The target is a DUF6318 domain-containing protein from Knoellia.

Target sequence: MRVPDAAKAHTEAGAIEFAKFVVNQADLAYVNVDDSVIKTLSGPSCEGCDVTIKGVADQKAAGERQVAPSLTILATNVLPSQNPDAYDVQVQVRSEKVDIVDTKGKTVNSTQAGKGVYRVATRWDGKQWTVADMGVE

Starting binder: RGKPKQKVKVRPNQPVPSPDPDLRVSTWFKDGKVIVTVTHGDESVTKTFDIDNTEPVTIELKSGITVIITKEGNYYEFEIYDDNDDD

The two are predicted to dock like this:
């Protein structure tokens, strides 16, 4: 998986694009049943990343997958920061109801329809953005 | 307590839909713990519990909103009650 060029800039705008990419990749991790992108983006102590990674592992062990992406990004807001290496980005999403199926294609659960806000704490490590933490507000 | 207004299961870091635009449920994971905040209007109540906790956790607001959080296998289940909602 490749980080978009816009998300590589060491700027506030770059941090915003990185946070949007992270939110979409967390959703896709459940679709692909693959934690590798989130692992790559995770900073050294991202507990929000770790619980997503564990959630994907548990889904894999159960033989389940999310059949399609569930999130649409509606808006972003960045909290004020005097540190150009650290931005907290709020990512507003609409969630759709999307089936979670077993190995036989039978629906065993679903995501939930509604609106939500992710907070993604971005940190520049000297050469790229990483996820210092993330959660749902 | 009557029938829950909403009962949903979510995987970690997925949105918890709210039946009421004034009601928000936030979740954070820090230091091996889950931090859940329920906000209803001007009132907020926070509970913190171990990430591997298996006991139900109850958050009660003065407004009559109650949220019960239970770990259900790979999911967190949120039951949302409004004690004032008799229609």
């Amino acid at each position: 998986m490749r980080v978009p060029d816009a998300a590589k800039a060491h700027t506030e705008a770059g941090a915003i694009e990185f946070a949007k990419f992270v939110v979409n990749q967390a959703d896709l991790a459940y679709v692909n049943v693959d934690d590798s992108v989130i692992k790559t983006l995770s900073g050294p102590s991202c507990e929000g990343c770790d619980v997503t990674i564990k959630g994907v592992a548990d889904q894999k062990a159960a033989g389940e997958r999310q059949v399609a992406p569930s999130l649409t990004i509606l808006a972003t807001n960045v909290l004020p920061s005097q540190n150009p290496d650290a931005y907290d980005v709020q990512v507003q999403v609409r969630s759709e109801k999307v089936d979670i199926v077993d190995t036989k294609g039978k629906t065993v659960n679903s995501t939930q329809a509604g609106k939500g806000v992710y907070r993604v704490a971005t940190r520049w490590d000297g050469k790229q953005w990483t996820v210092a933490d993330m959660g749902v507000e | 307590r009557g029938k829950p207004k909403q009962k949903v299961k979510v995987r970690p870091n997925q949105p918890v839909p709210s039946p009421d635009p004034d009601l928000r449920v936030s979740t954070w994971f820090k230091d091996g713990k889950v931090i859940v905040t329920v906000t209803h209007g001007d009132e907020s109540v926070t509970k913190t519990f171990d990430i591997d906790n298996t006991e139900p956790v109850t958050i009660e607001l003065k407004s009559g909103i109650t949220v019960i959080i239970t770990k259900e296998g790979n999911y967190y289940e949120f039951e949302i009650y409004d004690d004032n909602d008799d229609d």

Every structure and outcome here is a computed prediction about the binding interface, and none is measured.

## Mutant 1: position 75

Changing the binder's tyrosine 75 to phenylalanine gives a predicted gain in affinity. Both rings pack from a strand against the target's Ile100 and Asn109, so the hydroxyl seems dispensable. Elsewhere, the binder's Pro15 reaches target Val136, while its Asn13 loses hydrogen bonds to target Thr52 and Tyr118. This mutant becomes our reference, the design to beat.

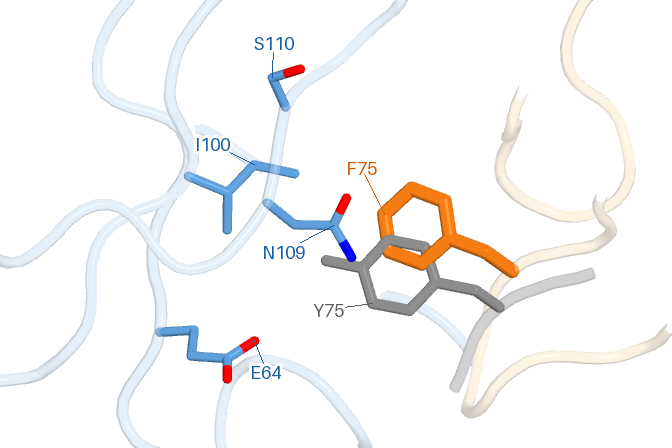
Tyrosine 75 to phenylalanine, with the old side chain gray, the new one orange, and target residues including Ile100 and Asn109 blue. These views use one predicted model apiece and draw its polar contacts as dashes; the text follows the consensus of the predictions, so the two can differ.

## Mutant 2: positions 31 and 75

Next come aspartate 31 to serine and phenylalanine 75 to isoleucine, and predicted binding worsens. In its loop, the binder's Ser31 keeps the backbone hydrogen bond to target Glu47 and removes a like-charge pairing. Ile75, however, loses the ring's packing on target Ile100 and Asn109. That looks the likelier cost, though we cannot separate the edits.

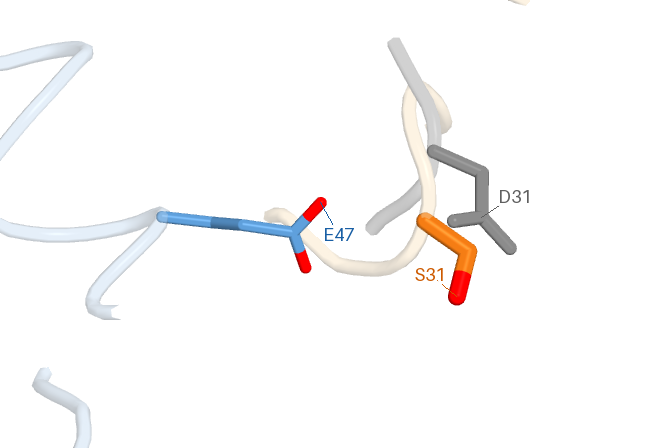
Aspartate 31 to serine, beside target Glu47.

## Mutant 3: positions 9 and 27

Lysine 9 to arginine with threonine 27 to asparagine likely makes a far poorer binder than the reference. Both sit on strands. Arg9 only grazes the target's Asn109 and Gln112, losing lysine's backbone hydrogen bond to the latter. Asn27 still pairs backbones with target Val136. So modest a change in contacts hardly explains so large a drop.

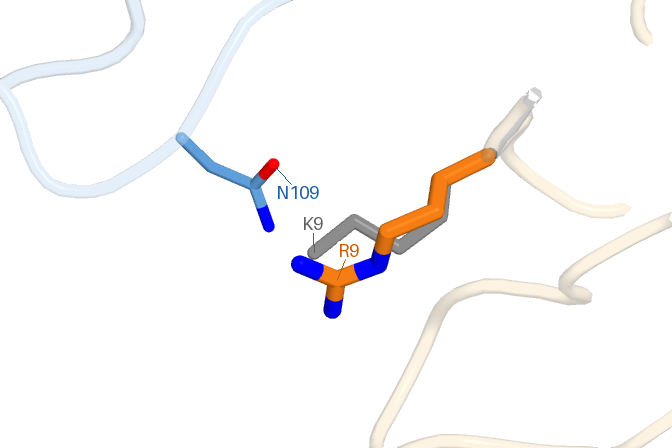
Lysine 9 to arginine, near target Asn109.

## Mutant 4: position 17

With proline 17 to leucine, the binder's modelled hold on the target loosens. This loop proline rests on target Gly114, and leucine spreads onto Gln112, Ala113 and Lys115 as well. Meanwhile, the binder's Val8 leaves target Gln112. Perhaps proline's stiffening of the loop matters more than broader contact.

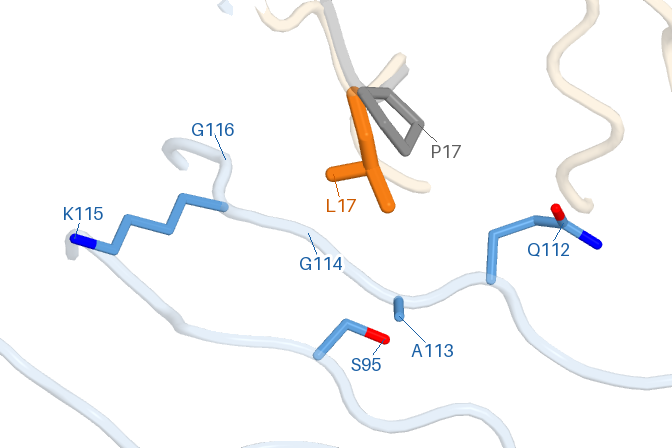
Proline 17 to leucine, along target residues Gln112 to Gly116.

## Mutant 5: positions 13 and 27

In predicted binding, asparagine 13 to phenylalanine with threonine 27 to valine is a step backward. The binder's loop residue 13 trades a hydrogen bond to the backbone of target Gly48 for packing on target Val23, Ala26, Thr52, Tyr118, Met134 and Gly135. Val27 keeps its backbone pairing, but the binder's Pro15 loses target Gly116 and Val136. The ring may displace the loop, though either edit could be responsible.

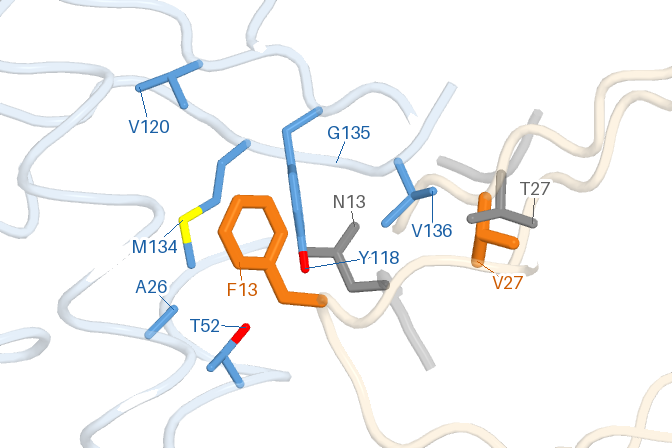
Asparagine 13 to phenylalanine and threonine 27 to valine, with target Thr52, Tyr118, Met134 and Val136.

## Mutant 6: positions 15 and 25

Proline 15 to serine plus valine 25 to alanine brings a predicted loss of affinity. The loop proline lies against the target's Gly116, Tyr118 and Val136, whereas serine offers only a backbone hydrogen bond to Tyr118. Strand position 25 has little target contact either way. We can suspect the lost proline packing, but this pair cannot establish it.

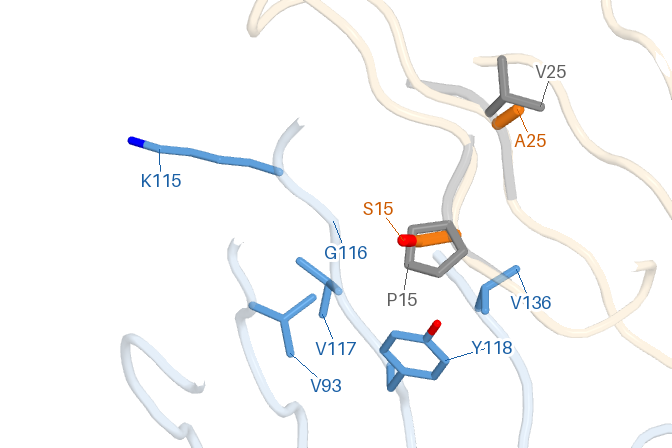
Proline 15 to serine and valine 25 to alanine, with target Gly116, Tyr118 and Val136.

## Mutant 7: position 28

Now take tryptophan 28 to valine: computed binding worsens. From the binder's second strand, tryptophan covers the target's Arg119, Asp133, Met134 and Gly135. Valine makes no lasting contact, presumably because it is too short to replace that broad, flat ring.

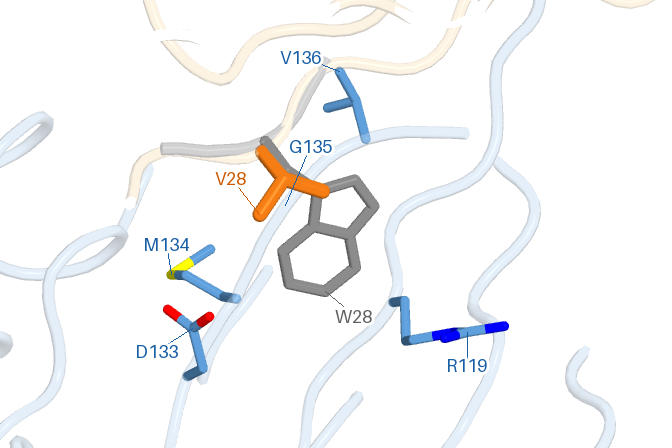
Tryptophan 28 to valine, opposite target Arg119, Asp133, Met134 and Gly135.

## Mutant 8: position 25

Valine 25 to phenylalanine in the binder is expected to bind better than the reference. Either side chain merely brushes the target's Val136 and Glu137, so the contacts offer no explanation. The ring might steady the binder's own strand, but that is conjecture. We carry Phe25 forward alongside Phe75.

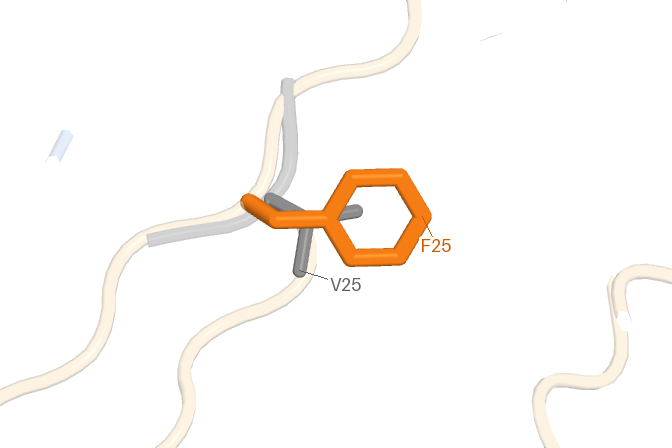
Valine 25 to phenylalanine, with no target residue close enough to draw.

## Mutant 9: position 27

With threonine 27 to valine alone, the predicted grip weakens. Valine retains the backbone hydrogen bond to target Val136 and adds packing against it. Yet the binder's Pro15 loses that same residue, and its Pro17 leaves target Gly114. Although new hydrogen bonds appear elsewhere, swapping hydroxyl for methyl may unsettle the proline loop.

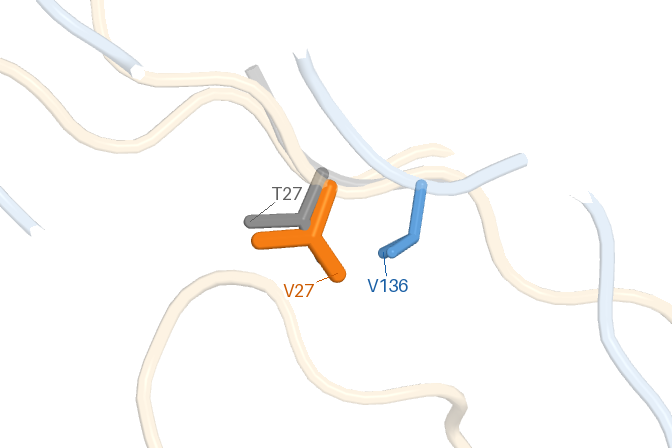
Threonine 27 to valine, beside target Val136.

## Mutant 10: position 9

Lysine 9 to leucine is a setback for predicted binding. In this reference, lysine only skims the target's Asn109 and Gln112, while leucine makes a backbone hydrogen bond to Gln112. The contacts do not account for the loss, though a greasy side chain may suit these polar neighbours poorly.

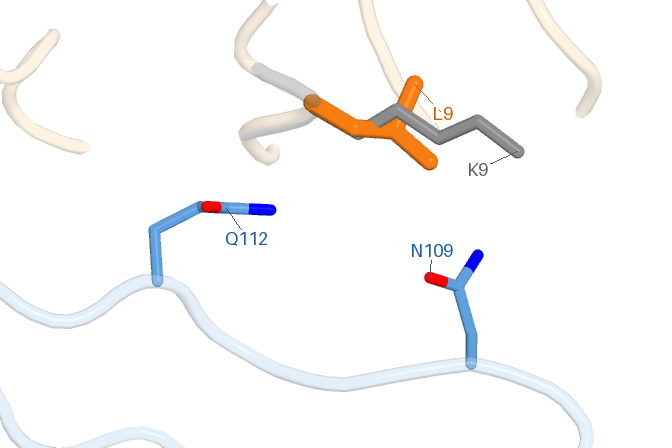
Lysine 9 to leucine, near target Asn109 and Gln112.

## Mutant 11: positions 13 and 29

Asparagine 13 to leucine with phenylalanine 29 to alanine yields a predicted affinity gain. Leu13 gives up a hydrogen bond to target Thr52 and packs on target Gly48, Val51, Met134 and Gly135, a nonpolar patch that plausibly suits it. On the second strand, Ala29 keeps contact with target Glu47 but releases Val51.

The binder's Ile51 now packs on the target's Val51 and Lys54, so removing the ring may let the surfaces settle together. Credit belongs to the pair, and both edits enter the reference.

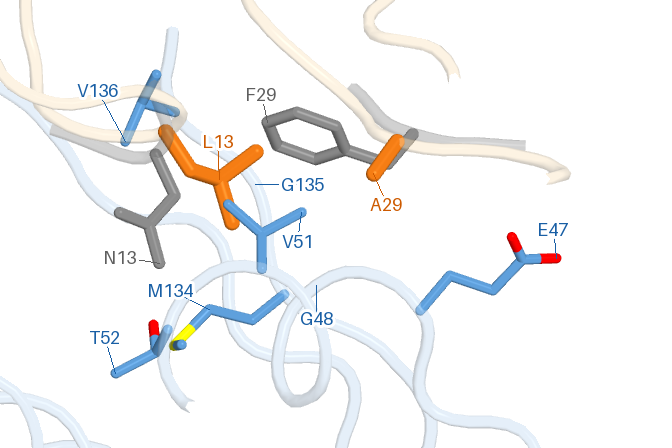
Asparagine 13 to leucine and phenylalanine 29 to alanine, with target Glu47, Gly48, Val51 and Met134.

## Mutant 12: positions 15 and 75

We turn to proline 15 to lysine with phenylalanine 75 to methionine, and modelled binding declines. Lys15 hydrogen-bonds to the target's Ser95 and Tyr118 but gives up packing on Tyr118 and Val136. Met75 keeps target Asn109 and loses Ile100. Each edit swaps a ring for a flexible chain and sheds hydrophobic contact, so either could contribute.

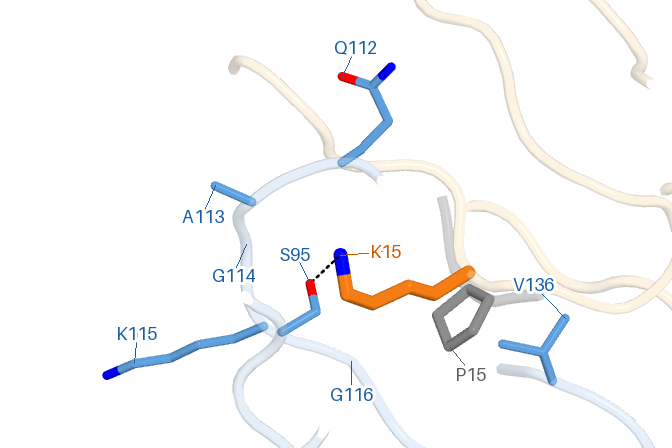
Proline 15 to lysine, with target Ser95, Gly114, Lys115, Gly116 and Val136.

## Mutant 13: positions 9 and 29

Lysine 9 to leucine together with alanine 29 to histidine likely gives a weaker binder. Leu9 keeps the backbone bond to target Gln112 but lacks the hydrogen bond that lysine now makes to Asn109. His29 packs on target Val51 instead of Glu47, and the binder's Ile51 loses that valine. Both are plausible costs.

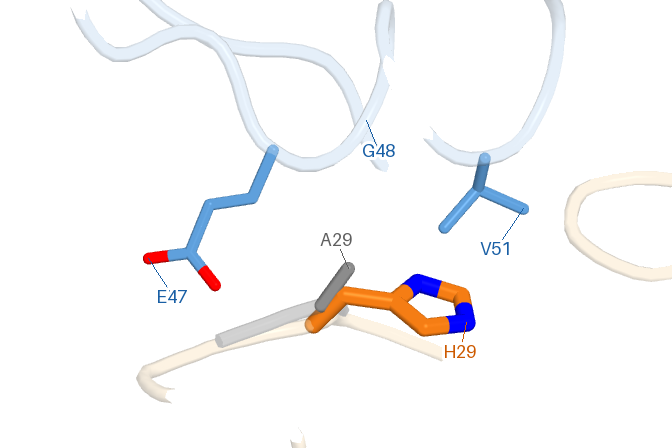
Alanine 29 to histidine, facing target Glu47, Gly48 and Val51.

## Mutant 14: position 29

With alanine 29 to phenylalanine, the computed hold slackens. The restored ring takes up target Val51, and the binder's Leu13 and Ile51 both lose it. This reversal isolates position 29: with Leu13 present, alanine is favored, probably because it leaves room for those neighbours.

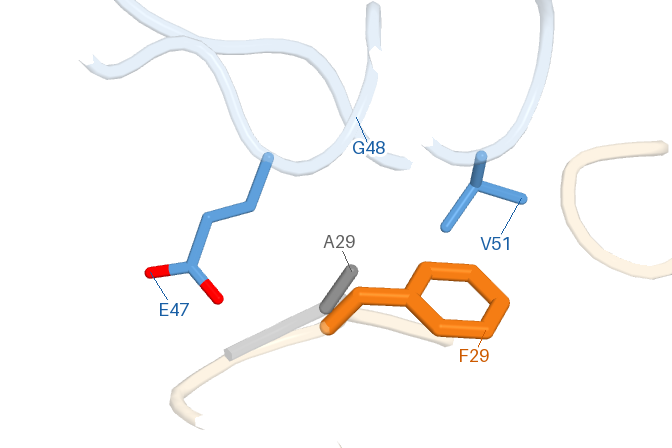
Alanine 29 to phenylalanine, facing target Glu47, Gly48 and Val51.

## Mutant 15: position 52

For predicted binding, aspartate 52 to leucine is a large step backward. The binder's loop aspartate forms a salt bridge with target Lys54, despite lying near the like-charged Asp58. Leucine holds no stable contact, and the binder's Ile51 also loses Lys54. The charge pair appears to anchor this loop.

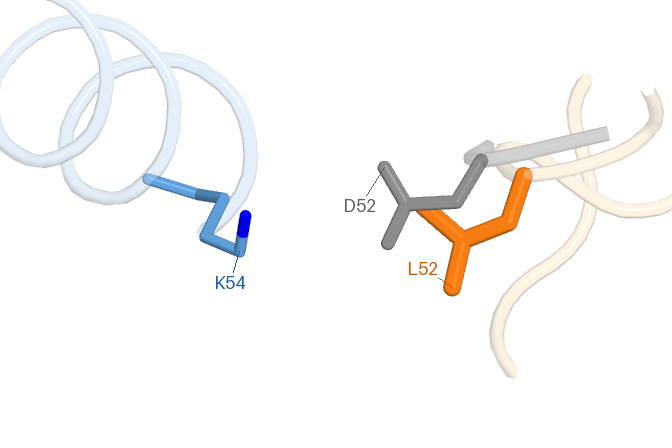
Aspartate 52 to leucine, near target Lys54.

## Mutant 16: position 15

Proline 15 to serine, this time alone, lowers predicted affinity. Serine packs on target Tyr118 and adds a backbone hydrogen bond to it, but loses Gly116 and Val136. As with lysine here, polar bonding seems a poor substitute for proline's compact, rigid fit.

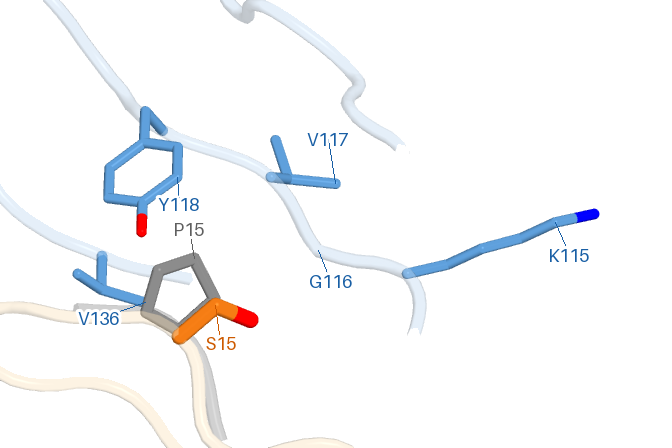
Proline 15 to serine, with target Gly116, Tyr118 and Val136.

## Mutant 17: position 29

Consider alanine 29 to tyrosine, for which predicted binding falls. Tyrosine exchanges target Glu47 for Val51, and the binder's Leu13 loses that valine. Histidine, phenylalanine and tyrosine all make this exchange, which suggests that bulk is the common difficulty.

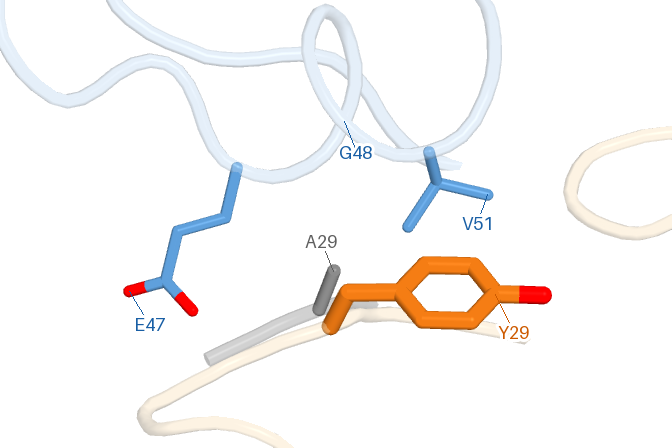
Alanine 29 to tyrosine, facing target Glu47, Gly48 and Val51.

## Mutant 18: positions 9 and 25

Lysine 9 to glycine with phenylalanine 25 to leucine is expected to bind less well than the reference. Gly9 loses the hydrogen bonds to target Asn109 and Gln112, and the binder's Val10 and Pro17 slip off Gln112. Leu25 stays at the margin of the interface. Glycine may loosen the first strand, although the leucine could share the blame.

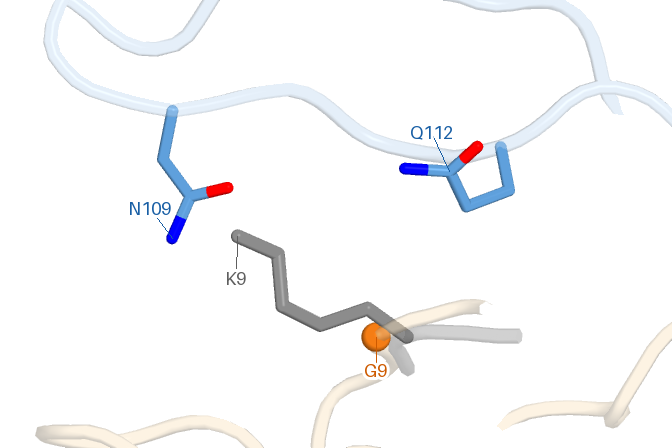
Lysine 9 to glycine, near target Asn109 and Gln112.

## Mutant 19: position 74

With asparagine 74 to arginine, the predicted hold eases. This loop residue still packs on target Asp58 and gains a salt bridge to Glu64. But the binder's Leu13, Ser26 and Ile51 lose packing on target Gly135, Glu137 and Lys54, respectively. Accommodating the long side chain may shift the binder at a net cost.

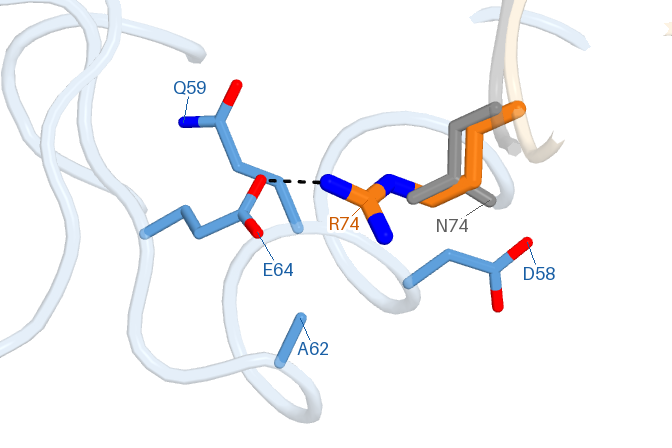
Asparagine 74 to arginine, with target Asp58 and Glu64.

## What the predictions favor

The best design is mutant 11, carrying Leu13, Phe25, Ala29 and Phe75. It is predicted to bind far better than the starting binder, with a confidently modelled interface.

Final binder: RGKPKQKVKVRPLQPVPSPDPDLRFSTWAKDGKVIVTVTHGDESVTKTFDIDNTEPVTIELKSGITVIITKEGNFYEFEIYDDNDDD

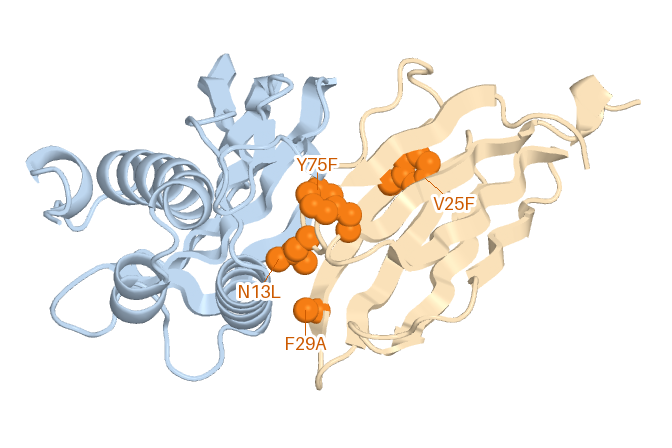
The final complex, with the target pale blue, the binder pale orange, and side chains that differ from the start as orange spheres.

The predictions favor rings at three binder positions: tryptophan at 28 over the target's Arg119 and Asp133 to Gly135, phenylalanine at 75 against its Ile100 and Asn109, and proline at 15 on its Tyr118 and Val136. Around target Val51, they favor a medium hydrophobic residue at binder position 13 paired with a small one at 29, leaving room for the binder's Ile51. Proline at 17 and phenylalanine at 25 are also preferred, for less evident reasons.

On the polar side, they favor an acid at binder position 52 for target Lys54, lysine at 9 beside target Asn109 and Gln112, and threonine at 27, where the backbone pairs with target Val136. The binder's Arg11 hydrogen-bonds to target Gln59 and Gln66 in the final model, but remains untested.

What the predictions discourage is bulk at binder position 29, trimming the ring at 28, replacing the loop prolines, removing the charge at 52, and adding a local contact at the expense of packing elsewhere.